The target was a DUF1285 domain-containing protein from Halomonas.

Target sequence: MNLDRLLQQCESAANVPPVEQWDPPLAGDMSLVIKADGQWLHEGRAFTRPALVRLLASLLRQDPEGVCLVTPVERWRVEVEDCPFVIIQAHQRGSDWYLVTQYDDELCLDADHPLSITSTPAGEAVPQVPVRQGLSARISRNVYYQLVEAATTREQEDGTIEIGIESAGQWHVLGHVGRHELTDSASGAE

Starting minibinder sequence: MKKKSKKEKEEEIELSEEEWDYLVEFTLKLVAGGKTEGSEFFEELGLSKEEKEELLIKMFKKILQNAELIKEMLKAIKKKKYREFFEKVLK

This is the structural model for those sequences.
């Protein structure tokens, strides 16, 4: 039996499932937790197979009832600790920035994918970005520092300094530096 | 081109929460290489662990996007006719 032939018989399935075309009934809650760091737990046990996690992540959608795992037959709410996705890479093409999730979703940082600064479960103000199917991604720490390193500043009318980047003709805010010249370490430290 | 069955048959095979949990658990065990009903079919293919995982993932990607295949899989689970179902999916 040839593996390539067997795999070919499965190629009719969409690589990105068309979950937006499906309107199944809500069957309830699934004992599935997506942790803030991107780890998945089913009934408290970690998924250790990245390919399975990637498959299930391709079936996620934001519904009015919450983040759901969706098939043509039924859908279930899943618990999400922070965002269902994490941005793990960023790169520029010309003047536009592109962000990439742990599942290789690529998005342009533009008017359709604006950054917003929200609180993480740990209480830190970190950007998040919409990705697909109404789902959002948290900007990882490494990517956040990468963006800040490429950022410029704008002084606001109240004297605060806005840190941001230009992408797709839009200004995207990454954070603020107040009039506080913080005396030690944290902000502004190198 | 398409002659569709009536949706009334879906009530006979509508999935309960327990059946959905079983499907997820069954998929996890197959991908992890554990022994379960139907695993003999995949062992007979002579694939490495990595090749088996790739095939299983792609096969379930096909199944989970298709309402008819989901329903047929659940029937195969109830009747313990896994080989016939997997052969159909891979044909």
């Amino acid at each position: 039996m040839n593996l390539d032939r067997l795999l070919q018989q499965c190629e009719s399935a969409a690589n990105v499932p068309p979950v937006e075309q499906w309107d199944p009934p809500l069957a309830g809650d699934m004992s599935l937790v997506i942790k803030a760091d991107g780890q998945w737990l089913h009934e408290g046990r970690a998924f250790t197979r990245p390919a399975l996690v990637r498959l299930l992540a391709s079936l996620l959608r934001q519904d009015p009832e919450g983040v759901c795992l969706v098939t043509p037959v039924e859908r279930w709410r899943v618990e999400v600790e922070d965002c269902p996705f994490v941005i793990i890479q960023a790169h520029q093409r010309g003047s536009d920035w592109y962000l990439v999730t742990q599942y290789d979703d690529e998005l342009c940082l533009d008017a359709d994918h604006p950054l917003s600064i929200t609180s993480t479960p740990a209480g830190e103000a970190v950007p998040q970005v919409p990705v697909r199917q109404g789902l959002s991604a948290r900007i990882s720490r490494n990517v956040y520092y990468q963006l800040v390193e490429a950022a410029t500043t704008r002084e606001q009318e109240d004297g605060t300094i806005e840190i941001g980047i230009e992408s797709a003709g839009q200004w995207h805010v990454l954070g603020h530096v107040g009039r506080h010249e913080l005396t030690d370490s944290a902000s502004g430290a190198e | 081109m398409k002659k569709k069955s009536k949706k009334e048959k879906e009530e006979e095979i509508e999935l309960s929460e327990e059946e959905w949990d079983y499907l997820v658990e069954f998929t996890l065990k197959l991908v992890a290489g554990g022994k379960t009903e139907g695993s003999e079919f995949f062992e007979e293919l002579g694939l490495s662990k990595e090749e088996k995982e790739e095939l299983l993932i792609k096969m379930f990607k096909k199944i989970l996007q298709n309402a008819e295949l989901i329903k047929e899989m659940l029937k195969a689970i109830k009747k313990k006719k896994y080989r016939e179902f997997f052969e159909k999916v891979l044909k």

All structures and binding effects described here were predicted by computation, and none was measured.

The first candidate carried K91R, in the binder's terminal loop, where the lysine only grazed target Q9. Predicted binding was preserved, and the starting design remained the current lead. The arginine was just as peripheral, which probably explains why exchanging one positive side chain for another mattered little. Binder E25 gained a hydrogen bond to target H42, without evident benefit.

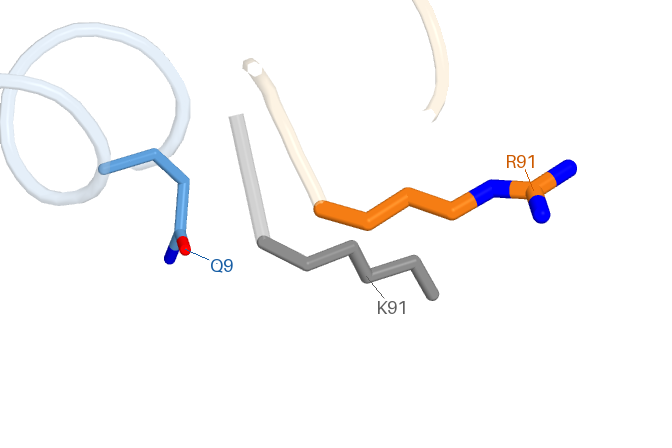
K91R beside target Q9, with the old side chain in gray, the new one in orange and the target in blue. Dashes in these pictures mark polar contacts in a single prediction; the text goes by what most predictions agree on, which may be fewer bonds.

Next came L74R in helix 4, replacing a leucine that had no consistent contact with the target. With this change in the sequence, predicted affinity was higher, and the candidate became the current lead. The arginine formed a salt bridge with target E74, while the binder shifted and its L28 came away from target L52. Pairing a long, positive side chain with that carboxylate was the likely source of the gain.

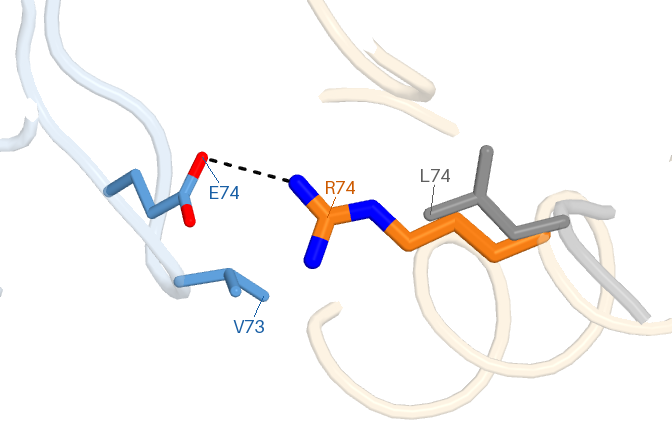
L74R with target V73 and E74.

Y22F removed the hydroxyl from a helix 1 tyrosine that rested against target F47. What followed was a predicted impairment of binding, so the tyrosine stayed. The phenylalanine held no lasting contact with the target. The hydroxyl may have helped orient the ring, although no hydrogen bond to the target was seen that would account for this.

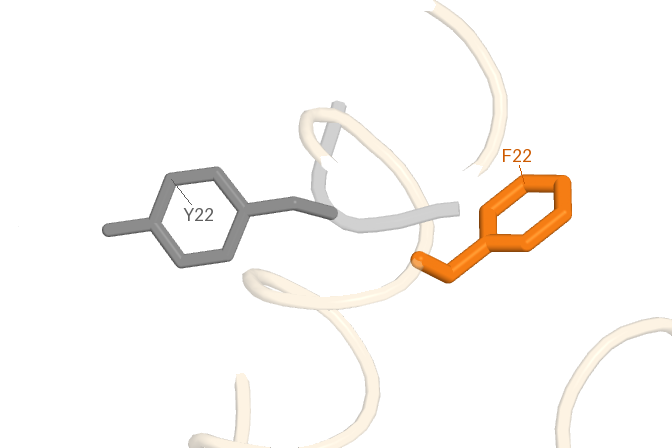
Y22F, with the old binder laid onto the new pose and no target residue near enough to draw.

A67P changed a helix 4 alanine that lightly brushed target P72 and V73. The modelled interaction was disfavoured, and the change was dropped. Proline actually sat more closely against both residues, so the contacts did not explain the loss. Its rigid backbone may have suited this part of the helix less well.

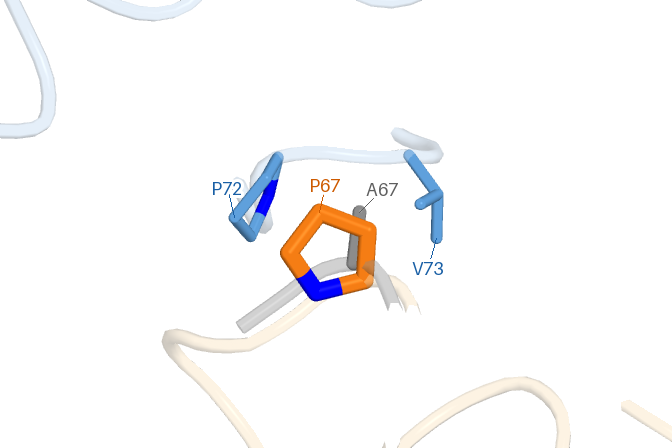
A67P with target P72 and V73.

A67Y put a tyrosine in place of the same alanine at the edge of target P72 and V73. This binder was predicted to engage the target far less tightly than the current lead, and was set aside. No reliable bound arrangement emerged. A plausible reading is that a bulky aromatic ring could not be accommodated so near the target loop.

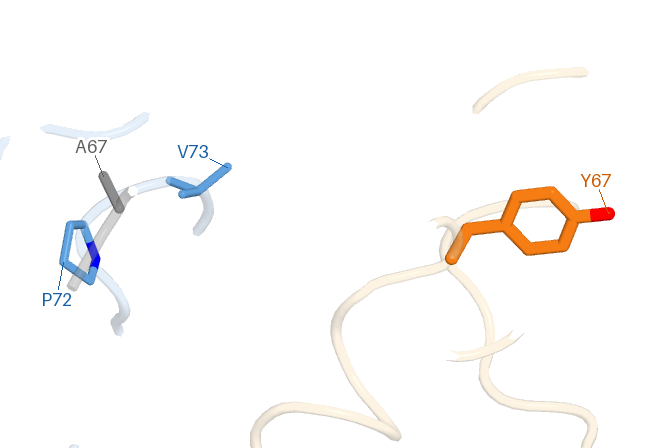
A67Y laid onto the earlier design's pose, with target P72 and V73.

L28E introduced a negative charge in helix 1, at a leucine that had lacked a regular target partner since the binder shifted. Carrying it, the binder was expected to attach more firmly, and this became the current lead. The glutamate lay loosely along target A46, F47, T48 and R49. Elsewhere, binder W20 picked up target L69, and binder L90 lost target L6. An acidic side chain probably suited this loop, with its backbone amides, threonine hydroxyl and arginine, better than a hydrocarbon did.

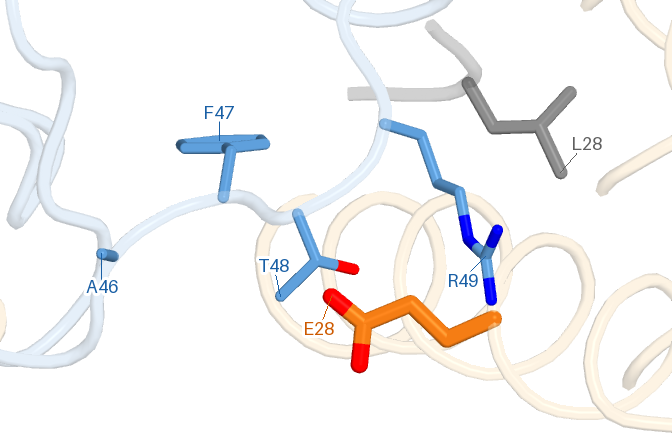
L28E with target A46, F47, T48 and R49, the old binder laid onto the new pose.

E28G then removed the side chain that skirted target A46 through R49. Computed binding was impaired, and the glutamate was kept. Glycine retained only a faint contact with target R49. Losing the polar match to the loop could account for this, as could glycine's tendency to destabilise a helix.

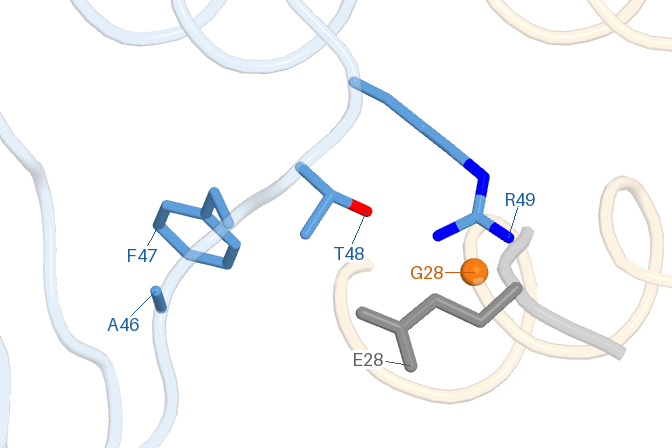
E28G with target A46, F47, T48 and R49.

A67P was tried again, now with E28 in the binder and the alanine still just reaching target P72 and V73. Predicted affinity was essentially unchanged, so the current lead kept its alanine. Proline again nestled against both residues, while binder L45 gained target M1 and binder I70 lost target T71. These shifts may have cancelled out. Comparison with the earlier attempt suggests that the cost of a change can depend on the surrounding sequence.

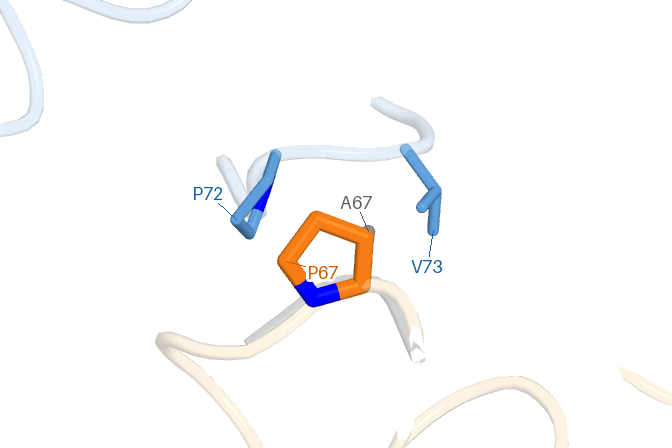
A67P in the binder containing E28, with target P72 and V73.

V24I added a carbon to a helix 1 valine that leaned on target F47. The result was a predicted enhancement of binding, making this the current lead. Isoleucine kept the contact with target F47 and extended to target H42 and L52. It probably filled this largely hydrophobic patch more completely while keeping valine's branched shape.

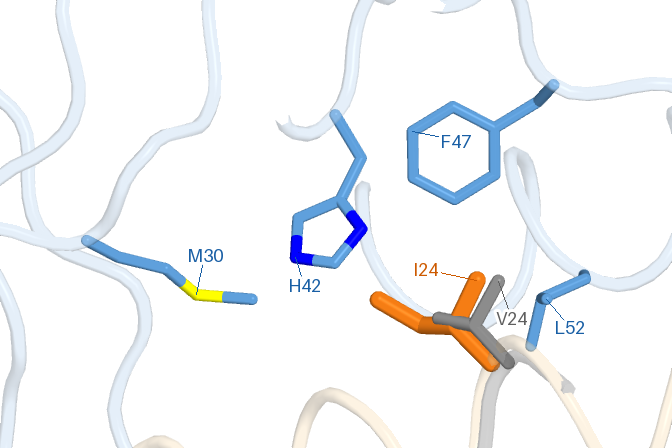
V24I with target M30, H42, F47 and L52.

The next candidate combined E17K and L23I in helix 1, where the glutamate lay against target W76 and the leucine skimmed target L52. The modelled interaction was about the same, and the pair was not adopted. Lysine still lay against target W76, whereas isoleucine had no persistent partner. Binder I13 also met target W76, binder E53 met target A51, and binder E28 hydrogen bonded to target T48, all without a net gain. Position 17 may have relied on its side chain's carbon stretch more than its charge, though the two changes could have offset each other.

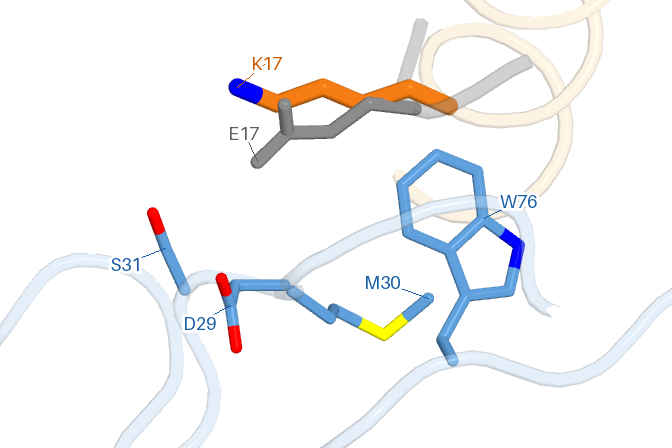
E17K with target D29, M30, S31 and W76.

E53Y replaced the helix 3 glutamate that formed a salt bridge with target R49. The binder bearing it was computed to hold the target far less tightly than the current lead, which stayed in place. The variant could not be placed on the target with confidence. Loss of the charge pair was a likely cause, perhaps compounded by the bulk of the ring.

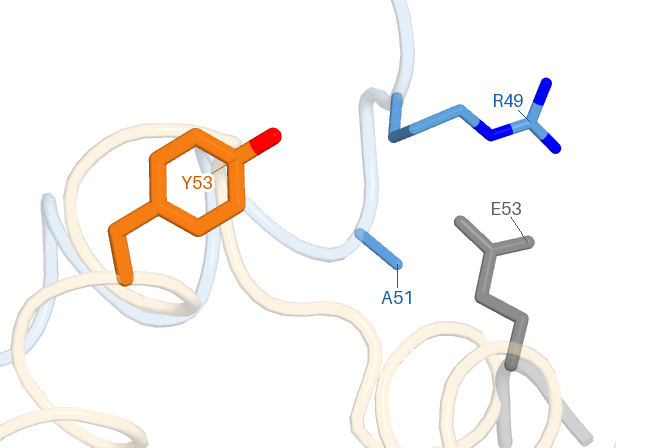
E53Y laid onto the earlier design's pose, with target R49 and A51.

I24R put an arginine where isoleucine had been tucked against target H42, F47 and L52. The binder was expected to attach with roughly equal firmness, and isoleucine was retained. Arginine packed against target F47 and R45, bringing its charge near the like charge of the latter. Binder E28 gained a hydrogen bond to target T48, and binder F60 reached target L52. The long side chain and these added contacts may have balanced the repulsion.

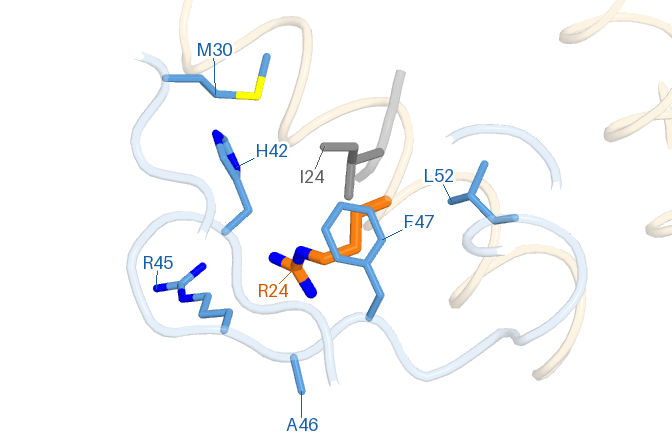
I24R with target M30, H42, R45, A46, F47 and L52.

I57K and I70F came together. In helix 3, binder I57 had rested on target A51, L52 and L55, and in helix 4, binder I70 had covered target T71 and V73. Predicted binding was severely impaired, and both changes were discarded. There was no trustworthy complex to inspect. Burying a lysine against leucines could be costly, and so could crowding in a phenylalanine, but neither change was tested alone.

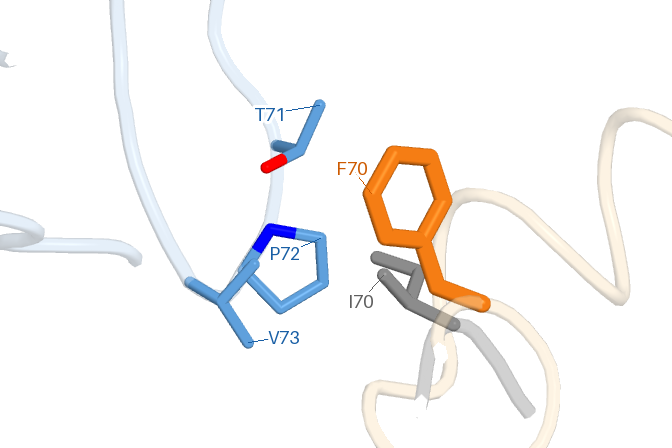
I70F with target T71, P72 and V73.

N66V altered the loop between helices 3 and 4, where the asparagine made only glancing contact with target P72. Once valine was in place, predicted affinity was far lower, and the current lead stood. No well-defined binding mode was found, and so light a contact did not explain so large a loss. Asparagine can adopt turn conformations and cap helices in ways that valine cannot easily match, so the binder's own shape may have suffered.

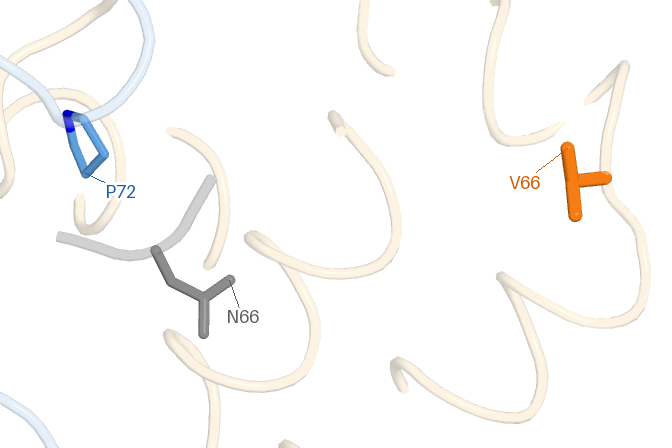
N66V laid onto the earlier design's pose, with target P72.

A67M placed a long, flexible side chain at the alanine bordering target P72 and V73. The computed consequence was weaker binding, and alanine stayed. Methionine made fuller contact with both residues and binder E28 gained a hydrogen bond to target T48, but binder I24 lost target L52. Extra bulk here may have nudged the binder away from better packing elsewhere, which would also fit the tyrosine result.

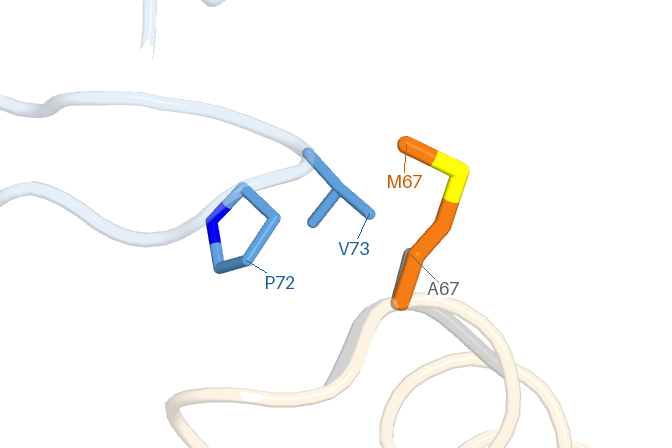
A67M with target P72 and V73.

E19M was paired with L23I in helix 1. The glutamate had no stable target contact, and the leucine only just reached target L52. Interaction with the target was predicted to be favoured, and both changes entered the current lead. Methionine brushed target E74, while isoleucine stayed at the fringe of target L52. Binder L45 gained target M1, and binder E28 lost a hydrogen bond to the backbone of target T48. Removing a negative charge near target E74 may have helped. L23I had brought no gain alongside E17K, but neither change was isolated, so the credit belonged to the pair.

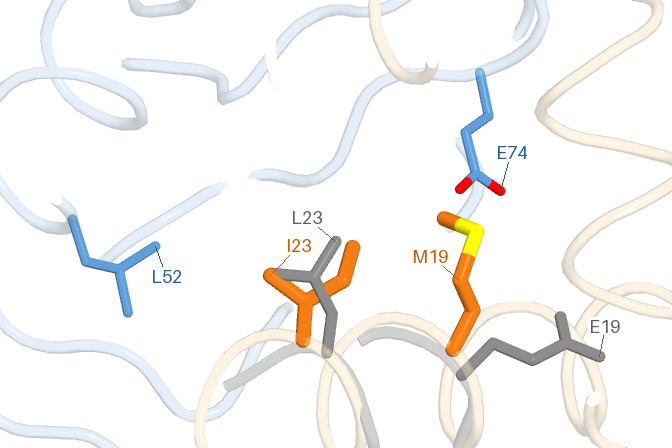
E19M and L23I with target L52 and E74.

That candidate was the best overall. It carried E19M, L23I, V24I, L28E and L74R, had a confidently modelled interface, and was predicted to bind far better than the start.

Final sequence: MKKKSKKEKEEEIELSEEMWDYIIEFTEKLVAGGKTEGSEFFEELGLSKEEKEELLIKMFKKILQNAELIKEMRKAIKKKKYREFFEKVLK

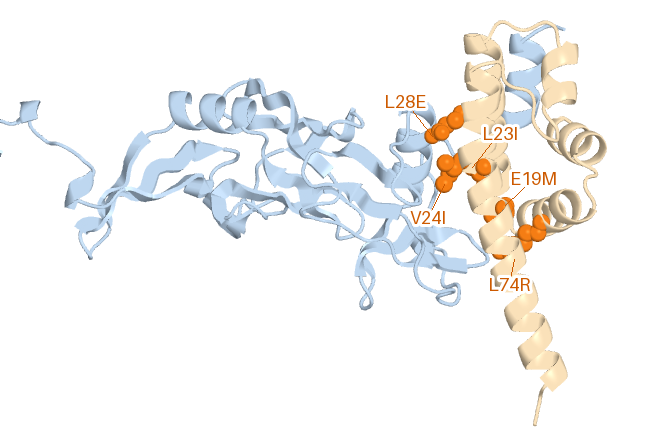
The whole final complex, with the target in pale blue, the binder in pale orange and side chains that differ from the start as orange spheres.

Overall, the predictions favoured broad hydrophobic coverage of this target. Binder W20 spread its ring over target M30, L69, T71 and W76, binder I57 sat on target A51, L52 and L55, and binder I70 covered target T71 and V73. Binder L45, L47, L55 and M59 lined the target's N-terminal stretch, while binder K61, K62 and Q65 hydrogen bonded to its backbone at N15, Q9 and A14. Those roles rested mainly on the modelled structure, since none of these positions was varied alone. At binder position 24, facing target F47, isoleucine outperformed valine, and arginine did about as well as isoleucine.

Around that packing, the predictions favoured complementary charges: arginine at binder position 74 for target E74, and glutamates at binder positions 53 and 28 near target R49. They also favoured methionine at binder position 19 together with isoleucine at 23, and keeping the binder's Y22, loop N66 and small A67. The binder changes they argued against were tyrosine or methionine at 67, phenylalanine at 22, glycine at 28, tyrosine at 53, valine at 66, and lysine at 57 combined with phenylalanine at 70. Proline at 67 was neutral at best.